Biochemist: The target is a DUF4913 domain-containing protein from Microbacteriaceae, with this sequence: MSSPFDTWPDLSQPSDADAPPPEDGAPPPDDSAPVDRTAETEGFVRWVGEQLAKMEGFGVEKRGEIPWCPRWWEHPEVVQRLYVSWLAHGKAVELARDGDGQALSQWWIHHWDHHAARIFDRARGPLRFCTPKEHHGDGTPKQTPFLTVATPQAGWTL

The starting design is a minibinder of 84 residues: GPFDFLAFTINVTRTLEQIQASKDDGAAERTAERLMRHVDRRFDAEDAKLTDPKEIARLREQRRSLRAMIERELGEIFAAKAAR

Folding the sequences together gives this model.
């Protein structure tokens, strides 16, 4: 899978639309080589397959099944949580190789179990409308982070 | 080439991690605003290329899902920054 990531902008800096035009004699455009992330993406996808294969009940449609989606990459929250879990797993493996006897257990407890609980929540999770055979779009509920809650008038309770 | 939504989402995730790690809350907020503009500009450009209603619907679903994830994560990130 070839990725066109070589043009992802540095969003910590103003864009060309936000910055003044360069003057005559301005430094040449970005002389940094773009980062090719094809191998990273392939490693991530392979790791996802391997990690899911460890789960008993994964992909079973009947009682006790874990919800899944054949087009899991269509769910950004799933991608995000799996990706950060993969990065944390690589660090945990490195620490374990260097003698940290707790690193992998801490990864299971603090990273995988937390993210998996959200990803595979049948009632409220991002895959709740999918089956192992069919992707169904997220019927995203309206989410209003700062709801105004009406306050009862004085004396309301009696 | 064709629009790679998985790769795009990975880049969004990396940018969200950078925003979370930033110790300058003003800079983090400006980067978050640029992220949303970049997402919108890219999806506008990809939408403009399409004529097949099924492909348009898929692209717009991808956009809605990605924006929802970003808005949720930014809410959590900036709430955590405000608490420290």

Where do they meet?

Structural biologist: The binder's first and third helices lie against a largely helical target surface that includes Phe44, Trp73, Pro76 and Tyr83. Its first and second helices meet the target's N-terminal stretch around Trp8 and Leu11. All the structures and binding effects here are computed, and would need confirming by experiment.

Biochemist: The first candidate is p.Met69Phe. In the binder's third helix, Met69 rests against target Pro76, Glu77 and Gln80. What happens?

Structural biologist: Computed binding goes down sharply, and the binder can no longer be placed reliably. A flexible methionine probably follows this surface in a way that a rigid ring cannot.

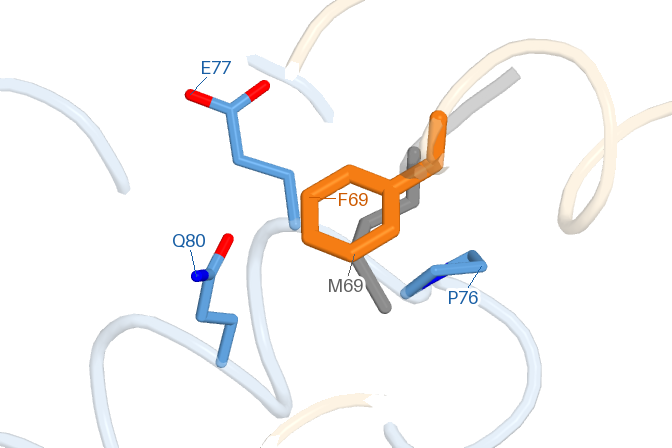
The p.Met69Phe change, with the old side chain gray, the new one orange, and target Pro76, Glu77 and Gln80 blue. In every panel, a dashed line is a polar contact in that particular model; the text counts only contacts that most of the models share.

Biochemist: What about p.Thr31Met, in the second helix, where threonine touches target Leu11 and Ser12?

Structural biologist: Predicted binding is essentially unchanged, so the starting design stays. Methionine touches the same partners. Elsewhere, binder Arg42 and Ala45 pick up target Phe5, while binder Arg14 loses contact with target Arg37, with no evident net benefit.

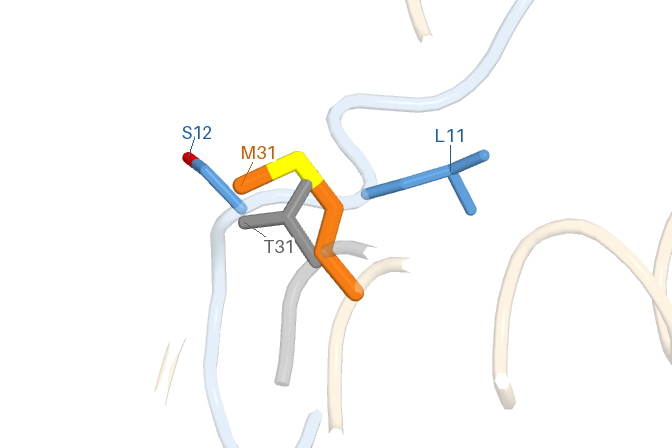
The p.Thr31Met change beside target Leu11 and Ser12.

Biochemist: Val12, in the binder's first helix, sits against target Trp8. How does p.Val12Ala fare?

Structural biologist: That candidate is expected to be a much weaker binder, and its position on the target is uncertain. Alanine lacks valine's two methyl groups, which likely leaves too little hydrophobic surface against the indole ring.

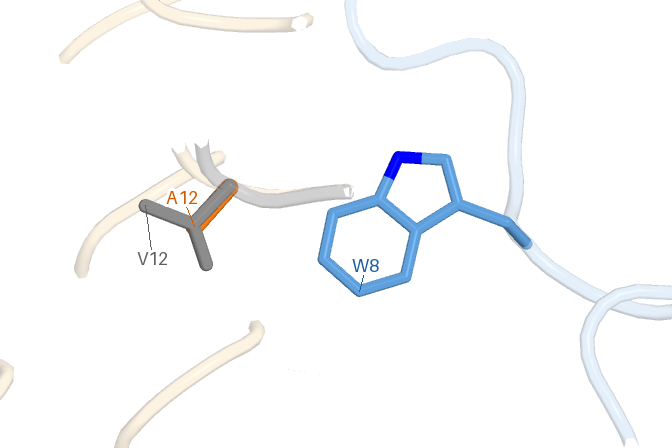
The p.Val12Ala change, laid onto the earlier design's pose, with target Trp8.

Biochemist: In the third helix, binder Arg58 forms a salt bridge with target Glu74 but lies near the like charge of target Arg71. What does p.Arg58Met do?

Structural biologist: Predicted binding is reduced. Methionine only grazes those residues, and the binder shifts. Among other rearrangements, its Glu73 loses a hydrogen bond to target Gln80, while its Arg41 gains one to the backbone of target Ala17. Losing the salt bridge may cost more than relieving the repulsion saves.

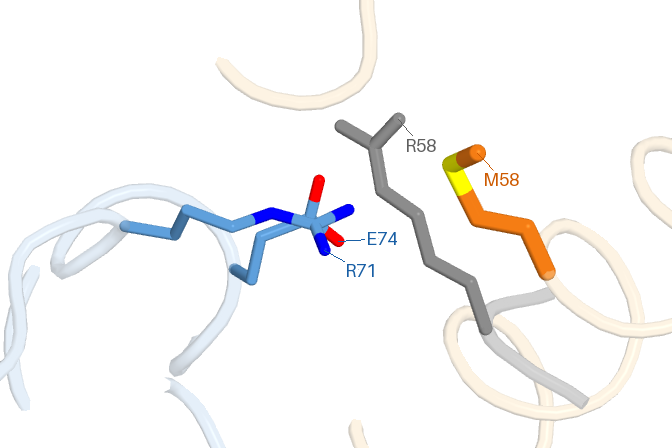
The p.Arg58Met change with target Arg71 and Glu74.

Biochemist: And p.Leu6Tyr? That first-helix leucine nestles among target Trp72, Trp73 and Val79.

Structural biologist: The change is predicted to be very harmful. No dependable bound arrangement emerges, but this hydrophobic hollow plausibly has trouble accommodating a larger ring tipped with a hydroxyl.

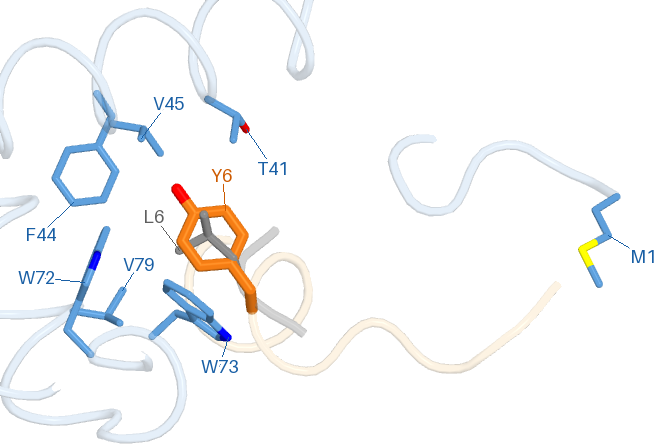
The p.Leu6Tyr change among target residues including Phe44, Trp72, Trp73 and Val79.

Biochemist: Next is p.Asp4Asn + p.Thr31Met + p.Leu50Ile. Binder Asp4 and Leu50 lie in loops, the former skimming target Pro4 and the latter without a lasting partner. Binder Thr31 meets target Leu11 and Ser12. What is the result?

Structural biologist: Computed binding goes up, and this becomes the best design so far, with all three changes carried forward. The binder shifts, Met31 keeps threonine's partners, and neither Asn4 nor Ile50 holds a target contact. Since p.Thr31Met alone makes little difference, the loop changes or the combination presumably matter, but the contacts don't explain how.

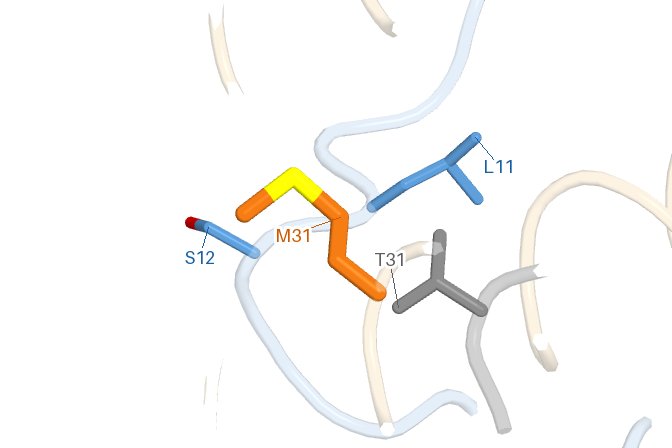
The p.Thr31Met change within the combined candidate, beside target Leu11 and Ser12.

Biochemist: On that background comes p.Ile10Val + p.Arg63Lys + p.Arg72Lys. Binder Ile10, in the first helix, contacts target Phe44 and Tyr83. In the binder's third helix, Arg63 has no regular partner, and Arg72 forms a salt bridge with target Glu77. How does it compare?

Structural biologist: Predicted binding is greatly reduced, with no trustworthy placement. Valine may underfill the space by the aromatic rings, or lysine may pair less well with the glutamate. The changes come together, so none can be singled out.

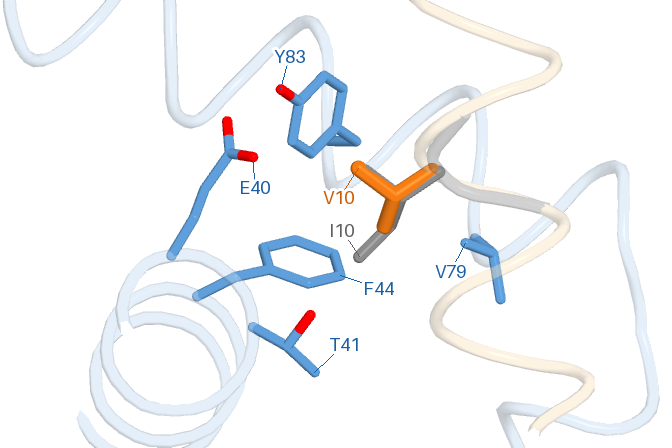
The p.Ile10Val change, laid onto the earlier design's pose, with target residues including Phe44 and Tyr83.

Biochemist: What does p.Met69Phe do in the best design so far, where methionine still lies against target Pro76, Glu77 and Gln80?

Structural biologist: Again it is predicted to be very harmful, and the bound arrangement is unclear. The same result on two backgrounds strengthens the inference that the ring fits poorly here.

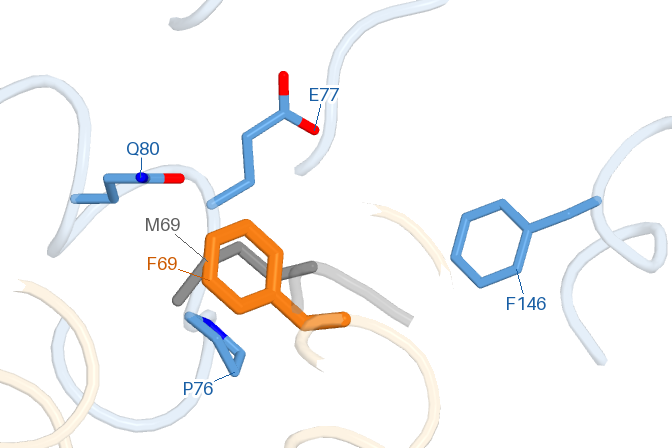
The p.Met69Phe change with target Pro76, Glu77, Gln80 and Phe146.

Biochemist: Binder Arg41, in the second helix, just brushes target Ala17. What about p.Arg41Leu?

Structural biologist: It is predicted to be harmless, but brings no clear gain and isn't kept. Leucine finds no stable partner, suggesting that this position contributes little.

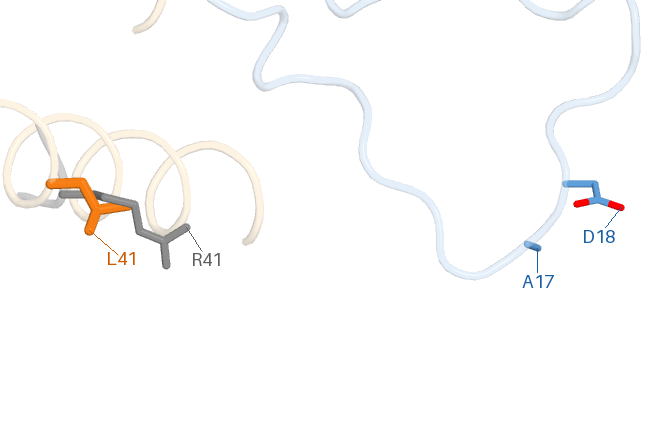
The p.Arg41Leu change with target Ala17 and Asp18.

Biochemist: Back at the binder valine facing target Trp8, what follows from p.Val12Leu?

Structural biologist: Computed binding goes down steeply, and the complex becomes uncertain. Both alanine and leucine fare badly, so being nonpolar seems insufficient. Valine's particular size and branching probably matter.

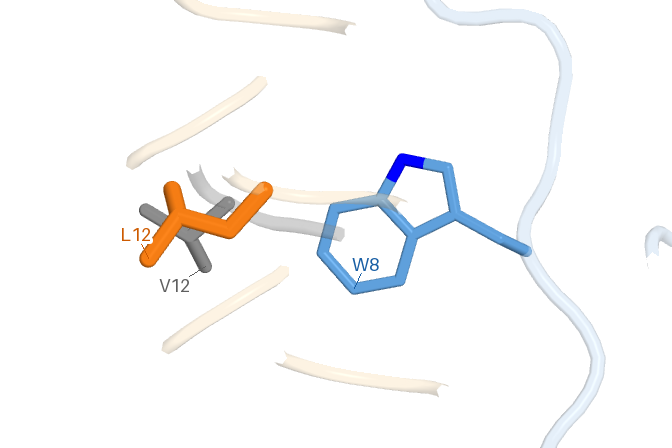
The p.Val12Leu change, laid onto the earlier design's pose, with target Trp8.

Biochemist: Gly75, in the binder's third helix, has no persistent target contact. Does p.Gly75Ala matter?

Structural biologist: Predicted binding is about the same, and glycine stays. Alanine doesn't engage the target either. It generally favors helices more than glycine does, but no benefit shows here.

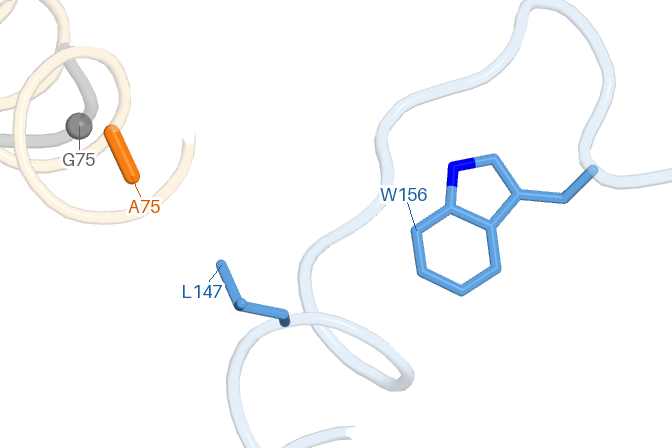
The p.Gly75Ala change with target Leu147 and Trp156.

Biochemist: And p.Val12Glu, again replacing the valine against target Trp8?

Structural biologist: This is expected to be a far weaker binder, with no well-defined position on the target. Burying a carboxylate against the ring is probably costly. With smaller, larger and charged replacements all disfavored, a close hydrophobic fit is the likeliest requirement.

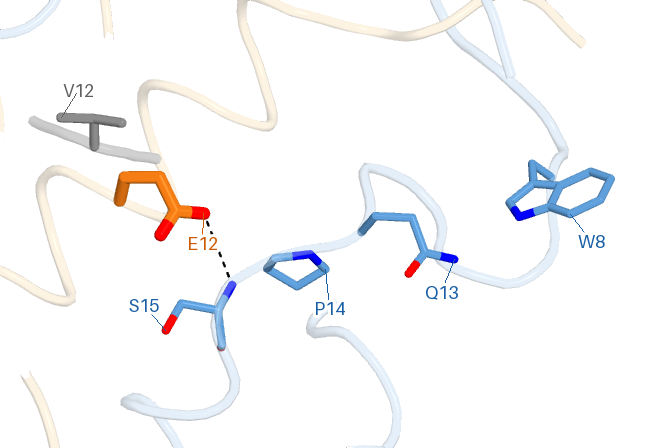
The p.Val12Glu change with target Trp8, Gln13, Pro14 and Ser15.

Biochemist: Binder Ser65, in the third helix, touches target Pro76. How does p.Ser65Asn turn out?

Structural biologist: Predicted binding is reduced. Asparagine still touches the proline, binder Ala7 gains contact with target Phe5, and binder Glu61 adds a hydrogen bond to the backbone of target Gly137. Those contacts don't explain the decline, though the larger amide may be awkward here.

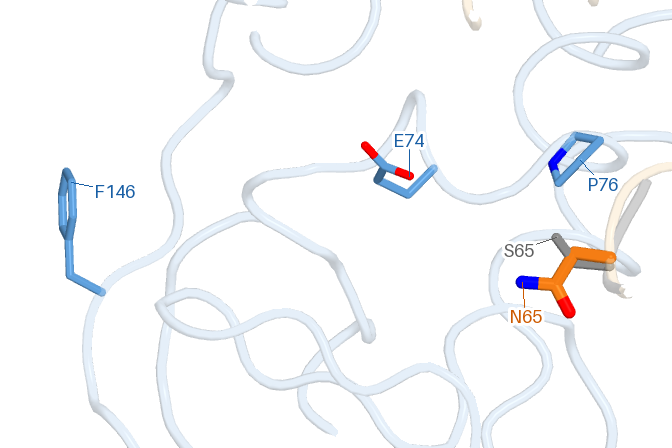
The p.Ser65Asn change with target Glu74, Pro76 and Phe146.

Biochemist: Binder Arg14, in the first helix, makes a salt bridge with target Glu40 and a hydrogen bond to target Tyr83. It also leans on that tyrosine and on target Arg37, a like charge. What about p.Arg14Tyr?

Structural biologist: Computed binding goes down a long way. Of those partners, the new tyrosine keeps only Arg37. The lost polar interactions likely outweigh any relief of repulsion, even though the binder's own Arg37 gains a salt bridge with target Asp18.

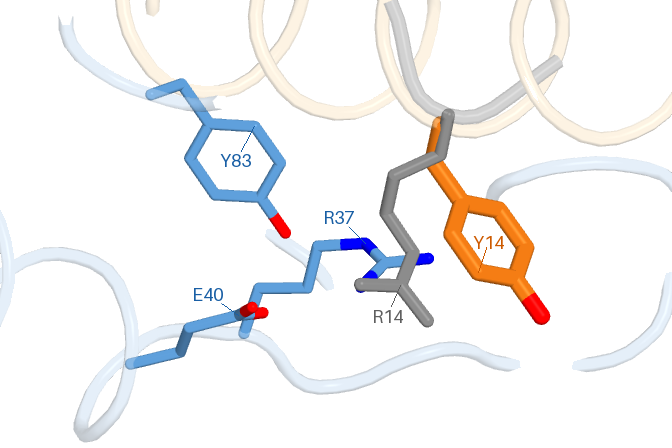
The p.Arg14Tyr change with target Arg37, Glu40 and Tyr83.

Biochemist: What happens with p.Arg41Lys, at the arginine that lightly touches target Ala17?

Structural biologist: Predicted binding is practically unchanged, so it isn't carried forward. Lysine has no lasting target contact. Binder Arg34 and Arg37 gain salt bridges with target Asp18, and binder Ala7 meets target Phe5, so added contacts need not mean a better design.

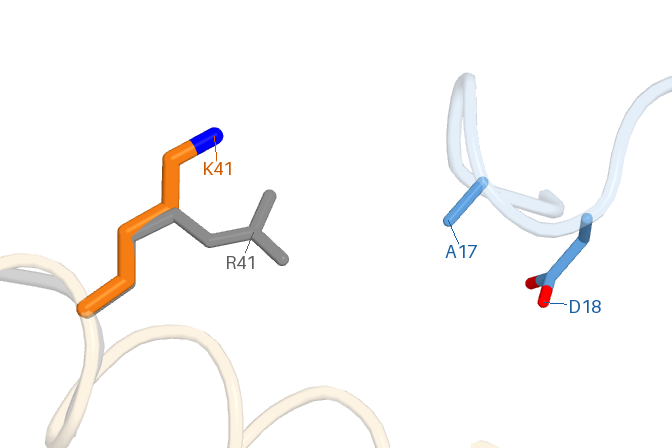
The p.Arg41Lys change with target Ala17 and Asp18.

Biochemist: Binder Leu66, in the third helix, lies against target Pro76. What is the effect of p.Leu66Glu?

Structural biologist: It is predicted to be severely harmful, leaving no reliable picture of the complex. Glutamate probably makes a poor cover for the nonpolar proline ring, and may be repelled by target Glu74 and Glu77.

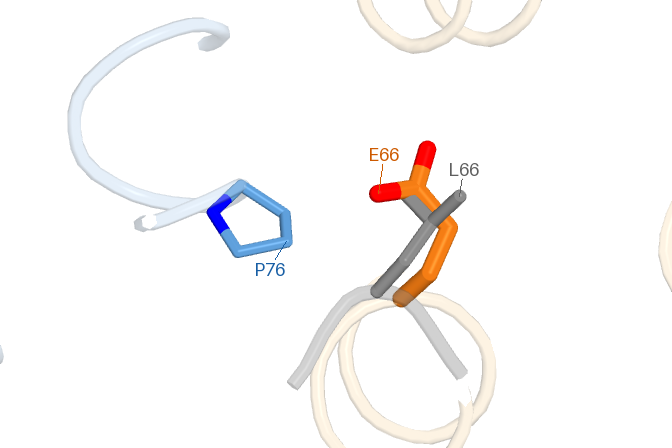
The p.Leu66Glu change beside target Pro76.

Biochemist: Binder Arg34, in the second helix, contacts target Leu11, Gln13 and Pro14, with hydrogen bonds to the backbone of the first two. How does p.Arg34Leu fare?

Structural biologist: Predicted binding is improved, and the change is kept. The binder shifts, and Leu34 touches only target Leu11, as binder Met31 now does. A compact hydrophobic contact may be worth more than hydrogen bonds that compete with water, although the shift could also contribute.

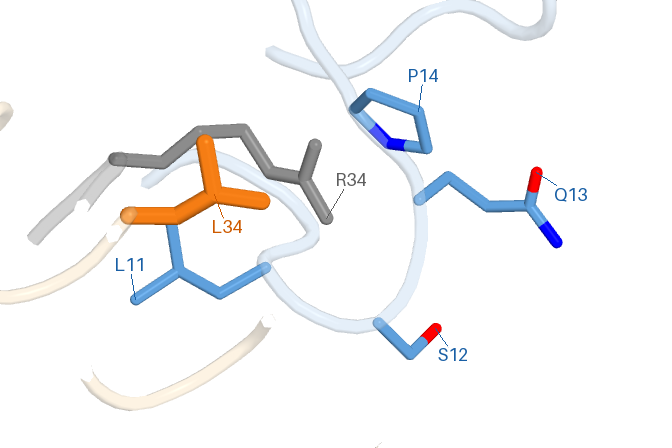
The p.Arg34Leu change with target Leu11, Ser12, Gln13 and Pro14.

Biochemist: Which design is best overall?

Structural biologist: The one carrying p.Asp4Asn + p.Thr31Met + p.Arg34Leu + p.Leu50Ile. It is expected to be a much stronger binder than the starting design, and its interface is predicted with confidence. Its sequence is: GPFNFLAFTINVTRTLEQIQASKDDGAAERMAELLMRHVDRRFDAEDAKITDPKEIARLREQRRSLRAMIERELGEIFAAKAAR

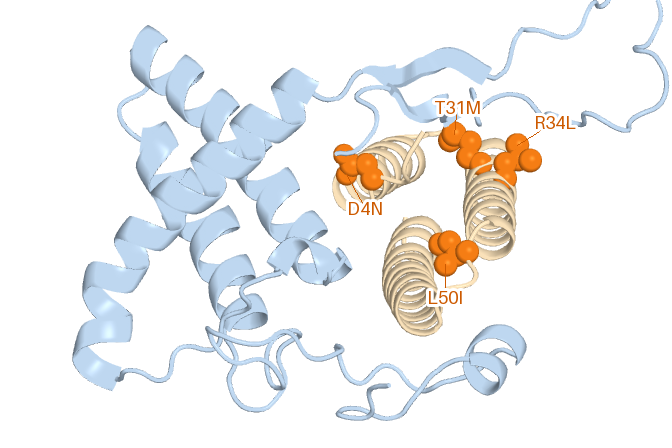
The whole final complex, with the target pale blue, the binder pale orange, and side chains that differ from the start as orange spheres.

Biochemist: So what does this target want from a binder?

Structural biologist: The predictions favor closely fitted aliphatic side chains. On the binder's first helix, that means Val12 against target Trp8 and Leu6 by target Trp73 and Val79. Binder Ile10, against target Phe44 and Tyr83, may belong with them, though its role isn't isolated. On the third helix, they favor hydrophobic Leu66, flexible Met69 and small Ser65 around target Pro76, and on the second, Leu34 against target Leu11.

They also favor binder Arg14, paired with target Glu40 and Tyr83, and arginine over methionine at binder position 58, although its salt bridge is absent from the final model. Binder positions 41 and 75 tolerate the changes tried. What the predictions disfavor in the binder is an aromatic ring like those tried at 6, 14 and 69, a negative charge at 12 or 66, and either shrinking or enlarging Val12.